Q: How can a small binder cover greasy side chains when charged groups and exposed backbone lie right beside them? That is the problem posed by this site on a bacterial DUF2089 domain-containing protein.

The target is: MDVTRLECRACSAALEGRFTTCEFCQLSPEQAQFVRIFLRCRGNIREVEKELEISYPTVRNRLDAVLQALGCVPEDRKERQRLRADVLSQLERGELPVDQAIKILKDDGV

The starting minibinder, of 82 residues, is: SNHLSAAEMELIEEAAEILAIVMKQTGQSAEEAWDLFKELAVLLMGDPGVDDEWLDENRDRIIRLAEKIFDEMEKAEAAKNQ

Predicted structure:
Amino acid sequence: MDVTRLECRACSAALEGRFTTCEFCQLSPEQAQFVRIFLRCRGNIREVEKELEISYPTVRNRLDAVLQALGCVPEDRKERQRLRADVLSQLERGELPVDQAIKILKDDGV
Amino acid sequence: SNHLSAAEMELIEEAAEILAIVMKQTGQSAEEAWDLFKELAVLLMGDPGVDDEWLDENRDRIIRLAEKIFDEMEKAEAAKNQ
């Protein structure tokens, strides 16, 4: 979204052109409302579920979409996601025993 | 319970795939492997809403789907060995 006109609230002056907005202004109205509710609940997922009357997986998916749109997925979270995907791949191929997979995932979760 | 969202259905499917893998590796039934499966699934799925309680609440759905996945895996393996 580009803004093409800004007006002074105190006088009749206006600027016309092509302006960018901050990253939060790029969220859809629905995403912005989700962020407001998420912050109001102080990140308590169960409270968000109740207020929005949606399931926990839906809350998680909406949060992930907002994080992606804002470009703020933490690097350590990306590392854990890669580890889980790698462990799952090895399990599917029969290359990793289940009890060893548990050990790997517990050690990295510290 | 009969009104699962698409997102909830995806989590149940993911859990069932993991259970089928555990069944294949251990040679145990879904019921026998349930506790080991839960320990792995909580760690592997990495989803705060997926805990022991959520898995137990959805046990019947997960087992039913895991048994279907397991049967399909065995059929595919048998077809390769013809």
């Amino acid at each position: 979204m580009d803004v093409t006109r800004l007006e002074c609230r105190a006088c009749s002056a206006a600027l016309e052109g092509r302006f960018t907005t901050c990253e939060f202004c790029q969220l859809s109205p629905e995403q912005a409302q989700f962020v407001r509710i998420f912050l109001r609940c102080r990140g308590n997922i169960r409270e968000v579920e109740k207020e929005l009357e949606i399931s926990y997986p839906t809350v998680r998916n909406r949060l992930d979409a907002v994080l992606q749109a804002l470009g703020c997925v933490p690097e350590d979270r990306k590392e854990r996601q890669r580890l889980r995907a790698d462990v799952l791949s090895q399990l599917e191929r029969g290359e990793l025993p289940v009890d060893q997979a548990i050990k790997i995932l517990k050690d990295d979760g510290v | 319970s009969n009104h699962l969202s698409a997102a909830e259905m995806e989590l149940i499917e993911e859990a069932a795939e993991i259970l089928a893998i555990v069944m294949k590796q251990t040679g145990q039934s879904a019921e026998e492997a349930w506790d080991l499966f839960k320990e792995l699934a909580v760690l592997l799925m990495g989803d705060p809403g997926v805990d022991d309680e959520w898995l137990d609440e959805n046990r019947d759905r997960i087992i039913r789907l895991a048994e279907k996945i397991f049967d399909e895996m065995e059929k595919a393996e048998a077809a390769k060995n013809q």

A: It has to bury nonpolar surface without stranding polar groups. Every structure and outcome here is computed, not measured, with effects on binding judged from a structure prediction model's rating of the interface. Each trial is compared with the baseline, the best design so far.

Q: What does the substitution G46E do?

A: Predicted binding is about unchanged, so it is not kept. The binder's loop Gly46 only grazes target Arg84, while glutamate forms salt bridges with target Arg80 and Arg84. Exposed ion pairs may barely repay the cost of shedding water.

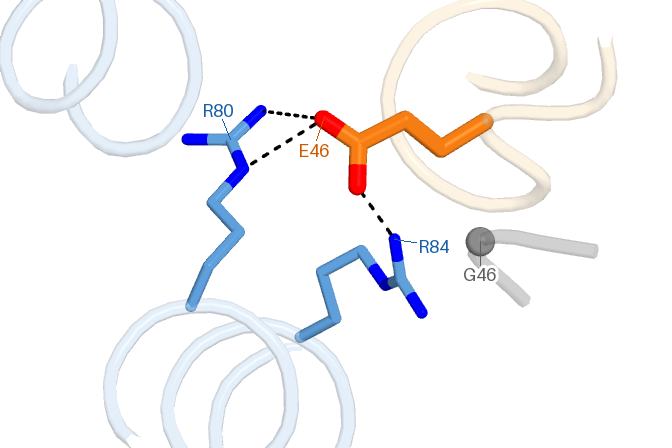
G46E beside target Arg80 and Arg84, with the old side chain gray, the new one orange and target residues blue. Here and below, any dashes link polar atoms that lie close in one sampled model; a bond that most other predictions lack is treated as absent in the text.

Q: What about Q25E, L44M and M45W together?

A: They are predicted to impair binding severely. In the baseline, helix 1's Gln25 hydrogen-bonds to the backbone of target Leu96 and Val98. On helix 2, Leu44 nestles against target Arg84, Val87, Leu88 and Leu105, and Met45 skims that arginine. The variant cannot be placed reliably, so no single substitution takes the blame.

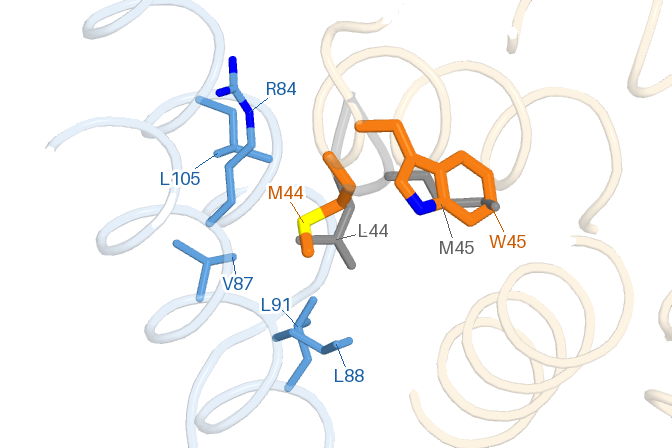
L44M and M45W with target Arg84, Val87, Leu88 and Leu105.

Q: And D47S, in the loop?

A: It is level by the score, and the baseline stands. Serine gives up aspartate's hydrogen bond to target Tyr56 and salt bridge with target Arg60. These may be dispensable, or offset by a new bond from binder Leu43's backbone to target Arg84.

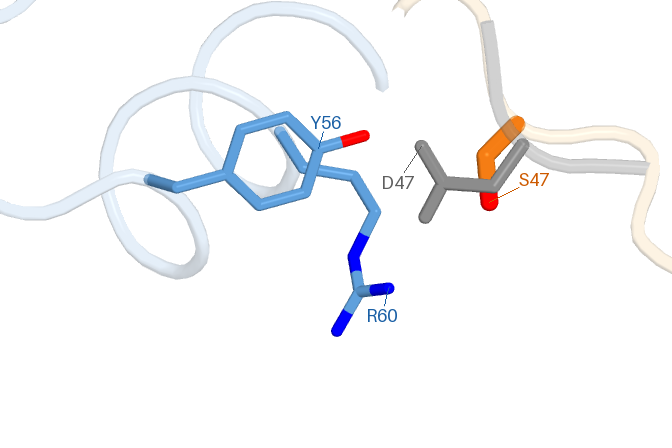
D47S beside target Tyr56 and Arg60.

Q: How do A7V, I21L and K24R fare on helix 1?

A: They are predicted to improve binding, and all enter the baseline. Val7 keeps alanine's contact with target Pro57 and adds Arg60, while Leu21 retains target Glu92 but leaves Leu91. Arg24 hydrogen-bonds to that glutamate's backbone, where lysine had no steady partner. Guanidinium suits exposed carbonyls, though the credit belongs to the group.

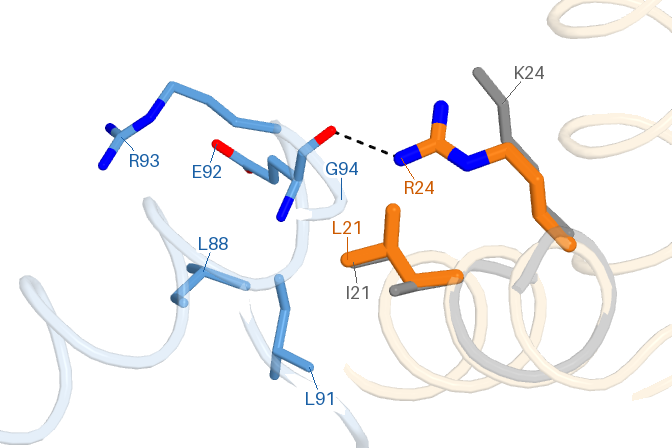
I21L and K24R near target Leu91, Glu92 and Gly94.

Q: What happens with D51M on helix 3?

A: The design is predicted to bind more tightly, so Met51 carries forward. Aspartate had no lasting contact, whereas methionine lies against target Tyr56. A flexible, nonpolar chain plausibly suits that aromatic ring. Binder Glu8 also gains a hydrogen bond to target Ser55.

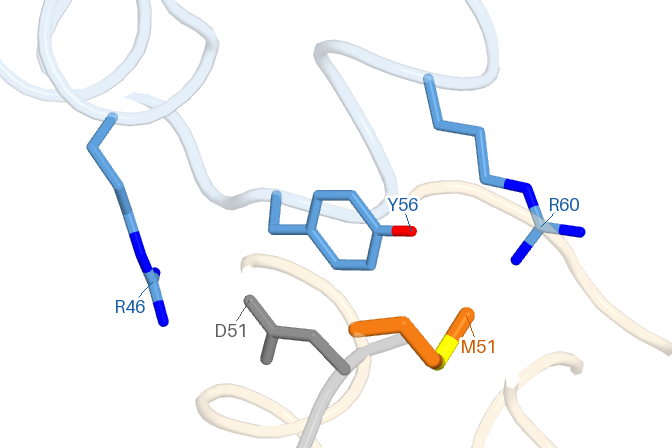
D51M near target Arg46, Tyr56 and Arg60.

Q: And E17H with G46E?

A: That pair is inferior by the score. On helix 1, His17 hydrogen-bonds to target Glu92 from a previously idle position, and Glu46 now leans on target Arg60. However, the backbones of binder Leu43 and Met45 lose bonds to target Arg84 and Arg60, which may outweigh those gains.

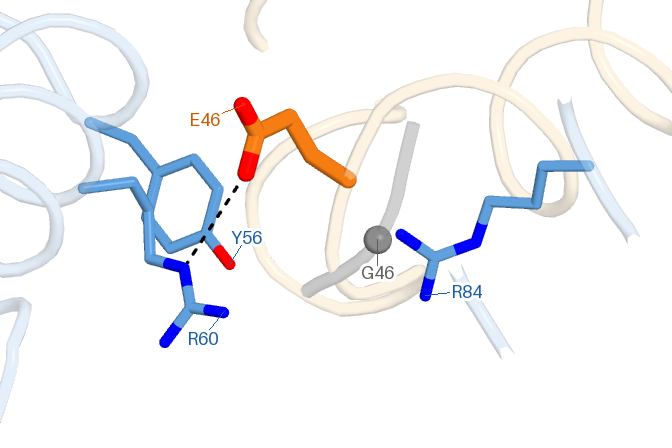
G46E among target Tyr56, Arg60 and Arg84.

Q: What of E8D, E17H and F37M?

A: Predicted binding holds steady, and none is kept. The shorter Asp8 on helix 1 preserves the hydrogen bond to target Ser55 and contact with Pro57. His17 again bonds to target Glu92, while helix 2's position 37 has no steady partner either way.

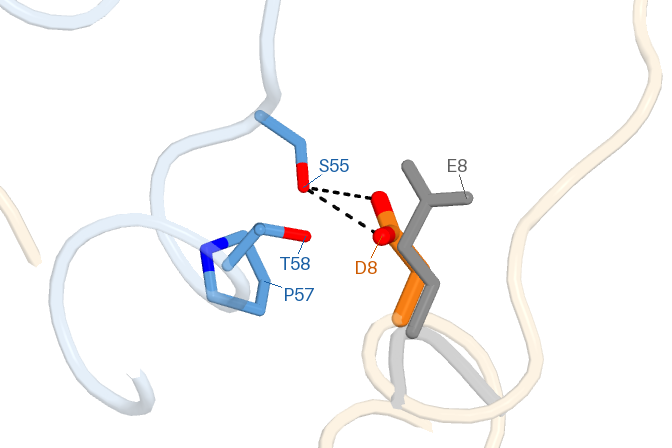
E8D beside target Ser55, Pro57 and Thr58.

Q: What does L40N do on helix 2?

A: The design is far less likely to bind, by the model, and has no dependable placement. Leu40 sits among target Leu91, Val98 and Ile102. Asparagine would probably bury a polar amide there with nothing to hydrogen-bond to.

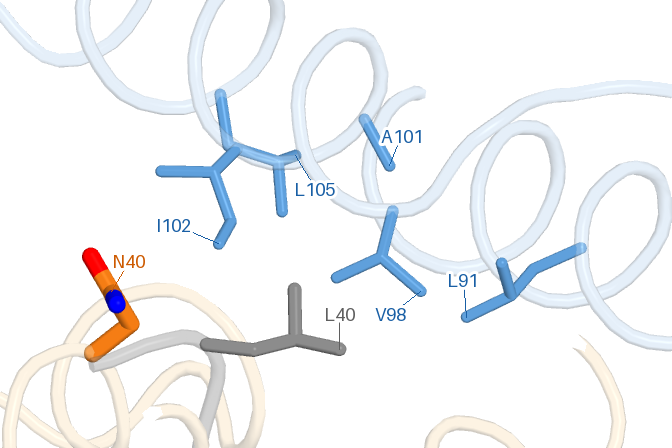
L40N among target Leu91, Val98 and Ile102.

Q: How about M9Q, L11F and G46E?

A: Together they are predicted to diminish binding. On helix 1, position 9 stays out of contact, while Phe11 keeps leucine's contact with target Pro57 but loses Tyr56. Glu46 merely brushes target Arg84. The rigid ring may fit less well, though this trial does not isolate it.

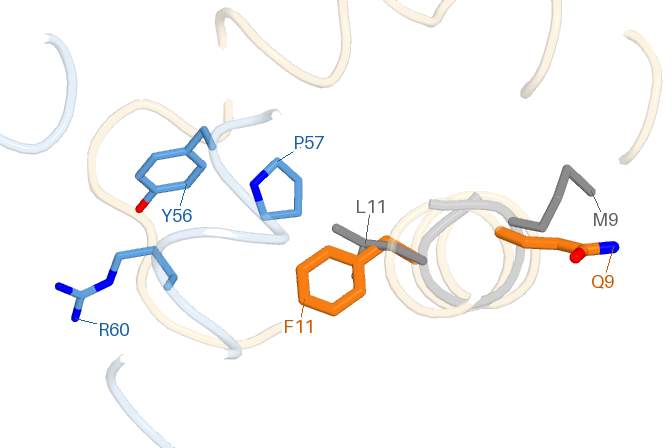
L11F and M9Q with target Tyr56, Pro57 and Arg60.

Q: And L44W, V50W and M51Y?

A: Binding is predicted to be much weaker. Trp44 trades target Leu105 for Val87 and Leu88. In the loop, Trp50 adds target Arg60 to valine's partners, Ile45 and Tyr56, and Tyr51 stays on that tyrosine. Binder Leu40 loses target Leu91 and Val98, suggesting that the added bulk disturbs existing packing.

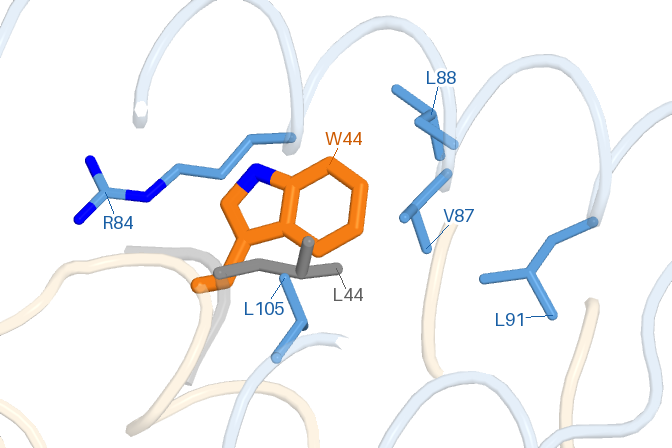
L44W among target Arg84, Val87, Leu88 and Leu105.

Q: What follows from R24I, Q25V and V50K?

A: The result is far inferior by the score. The side chains of Ile24 and Val25 cannot supply their predecessors' hydrogen bonds to the target backbone. Lys50 gains a salt bridge with target Glu49 but approaches the positive target Arg46. Both lost bonds and repulsion could contribute.

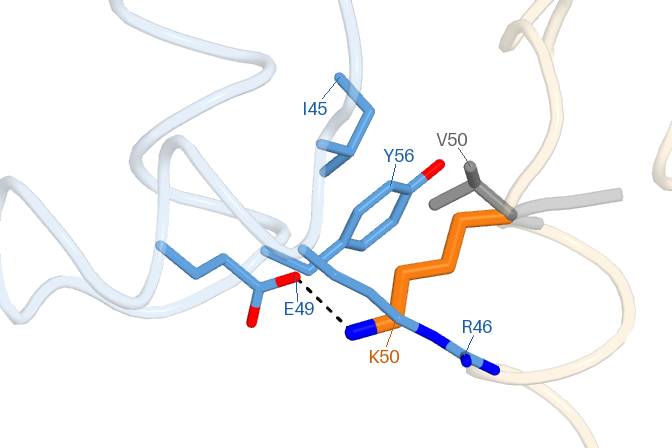
V50K near target Ile45, Arg46, Glu49 and Tyr56.

Q: What about Q25F, E39G and L44E?

A: They are predicted to diminish binding greatly, and the binder shifts. Phe25 exchanges backbone hydrogen bonds for contact with target Leu88, Leu91 and Glu92. On helix 2, Gly39 forfeits packing against target Ile102 and a salt bridge with Lys106. Glu44 pairs with target Arg84 but leaves Leu105, perhaps a poor trade beside a greasy surface.

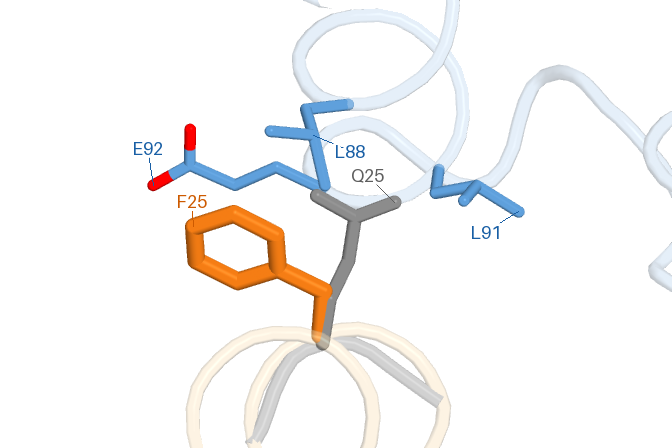
Q25F near target Leu88, Leu91 and Glu92, with the old binder laid onto the new pose.

Q: And E17H with V50F?

A: This design is predicted to bind more weakly. His17 again finds target Glu92, and Phe50 touches target Ile45 and Tyr56 as valine did. Binder Asp47 loses its hydrogen bond to that tyrosine.

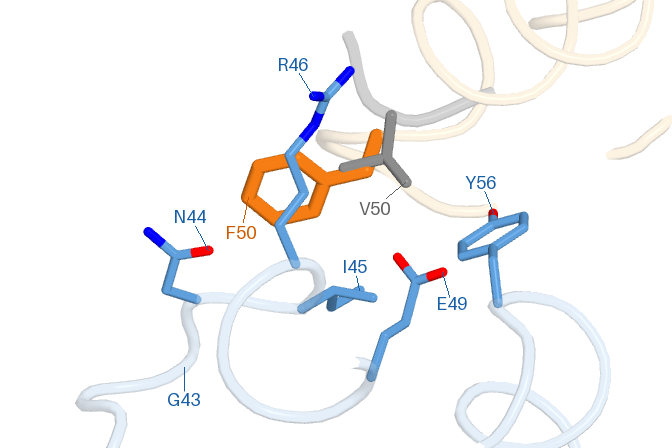
V50F with target Asn44, Ile45, Arg46 and Tyr56.

Q: What does V50F do alone?

A: It is predicted to impair binding without any help from His17. The ring gains no new partner, and binder Glu8 and Asp47 lose hydrogen bonds to target Ser55 and Tyr56. Its bulk may strain the loop, though the contacts do not settle the cause.

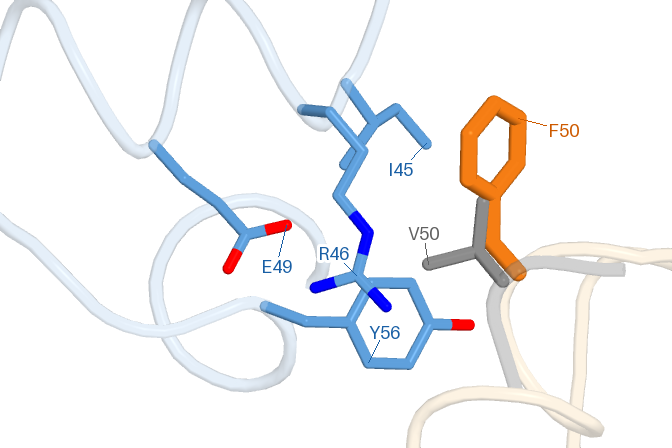
V50F beside target Ile45, Arg46, Glu49 and Tyr56.

Q: How do E8P and L44I fare?

A: By the model, binding becomes far less likely. Pro8 loses target Ser55 and Pro57, Ile44 packs against target Leu88 and Leu105, and the binder shifts. Proline lacks an amide hydrogen and isoleucine branches near the backbone, so either could unsettle its helix.

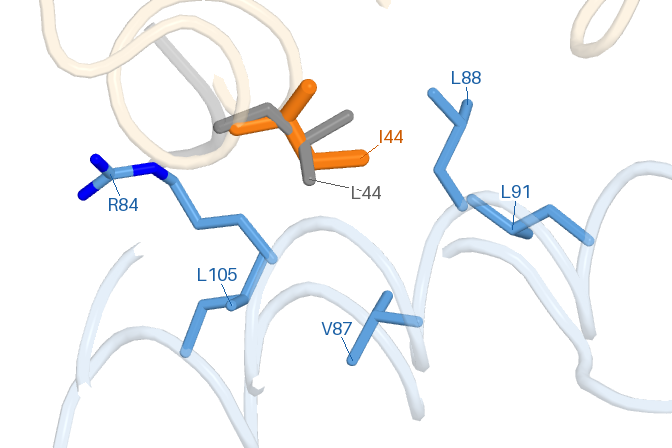
L44I near target Arg84, Leu88 and Leu105, with the old binder laid onto the new pose.

Q: What about L36I, L44F and E57L?

A: They are inferior by the score. Helix 2's Ile36 adds target Ile102 to Val98, and Phe44 reaches more of the nonpolar patch. Yet binder Leu40 again loses target Leu91 and Val98, and helix 3's Leu57 cannot keep glutamate's salt bridge with target Arg46. Either loss might matter.

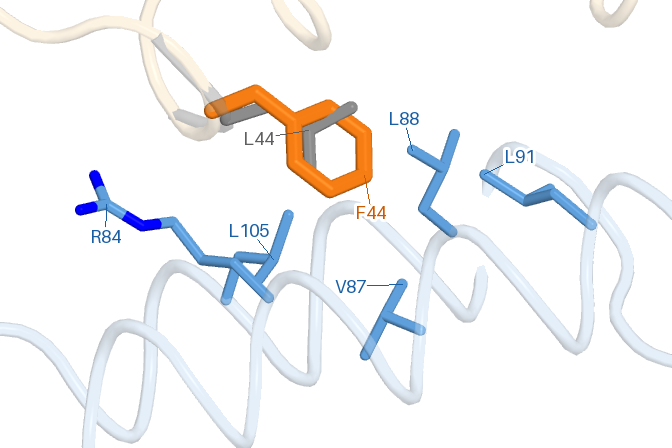
L44F among target Arg84, Val87, Leu88, Leu91 and Leu105.

Q: And L44Y by itself?

A: It is predicted to diminish binding. Tyrosine keeps target Arg84 and swaps Leu105 for Leu88, while binder Leu40 parts from target Leu91 and Val98. All three aromatics tried at position 44 accompany that loss, suggesting that a ring here displaces its neighbor.

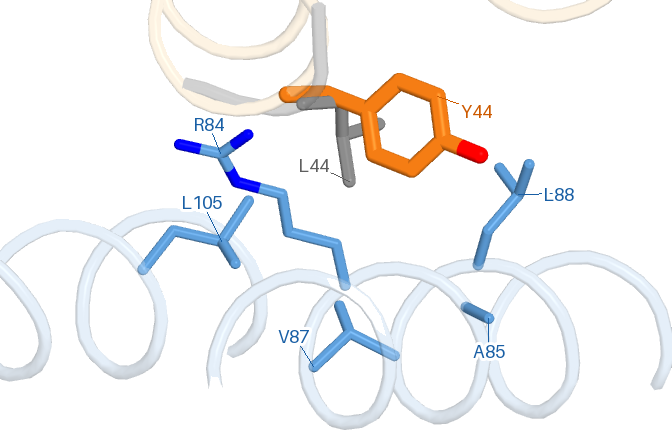
L44Y beside target Arg84, Leu88 and Leu105.

Q: What happens with G46E and P48D?

A: The pair is predicted to boost binding and joins the baseline. Glu46 forms salt bridges with target Arg77 and Arg84. Where proline had no steady contact, Asp48 rests against target Ile45 and Tyr56, hydrogen-bonding to the tyrosine as binder Asp47 lets go. Earlier trials containing G46E brought no gain, so Asp48 may help arrange the loop, but it is not tested alone.

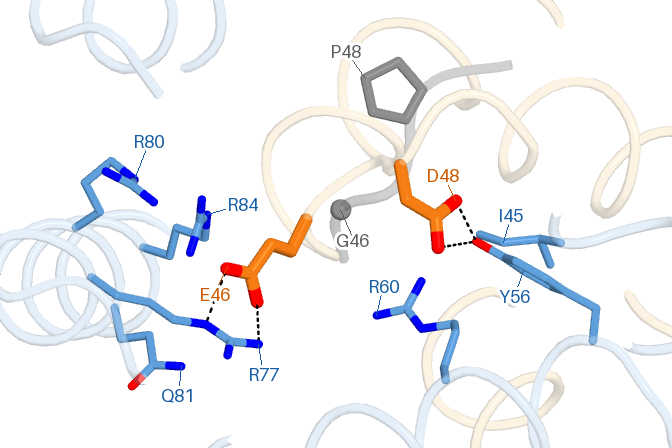
G46E and P48D with target Ile45, Tyr56, Arg77 and Arg84.

Q: And D48Y?

A: That design is predicted to bind far more weakly. Tyr48 abandons target Ile45 and Tyr56 and only skims Pro57, Arg60 and Asn61. Binder Val7 and Glu8 also lose target Pro57. The large ring probably cannot occupy aspartate's niche.

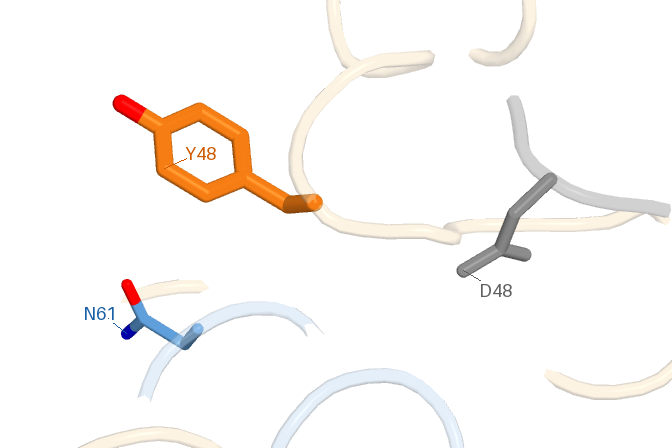
D48Y near target Asn61, with the old binder laid onto the new pose.

Q: Which design is best overall?

A: The one carrying A7V, I21L, K24R, G46E, P48D and D51M, which is far superior to the start by the score and has a confidently predicted interface.

Its sequence is: SNHLSAVEMELIEEAAEILALVMRQTGQSAEEAWDLFKELAVLLMEDDGVMDEWLDENRDRIIRLAEKIFDEMEKAEAAKNQ

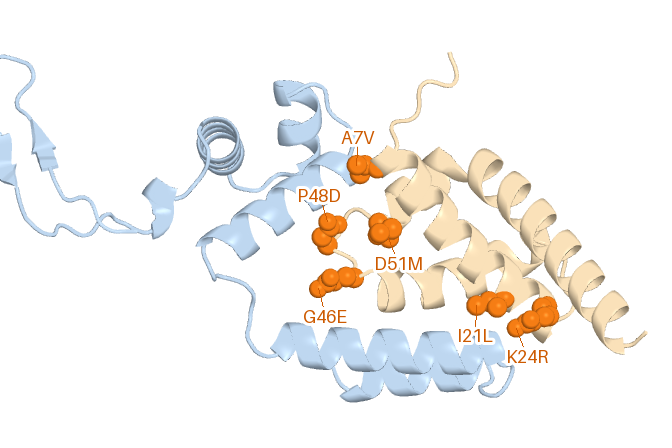
The final complex, with the target pale blue, the binder pale orange and side chains that differ from the start as orange spheres.

Q: So what does this target want from a binder?

A: The predictions favor binder leucines at 40, 43 and 44 against the patch around target Leu91, Val98, Ile102 and Leu105. Beside it, they favor hydrogen-bonding side chains, binder Arg24 and Gln25, for the exposed target backbone. Target Tyr56 and Pro57 suit moderately sized nonpolar partners, binder Val7, Leu11, Val50 and Met51, along with the small, polar Asp48. Binder glutamates at 39, 46, 53 and 57 meet the target's positive charges, although an extra salt bridge alone need not help.

The predictions disfavor a polar residue like asparagine at binder position 40 and aromatic rings at 44, 48 or 50. Less certainly, because those substitutions come in groups, they argue against proline at 8 and against stripping the hydrogen bonds from 24 and 25.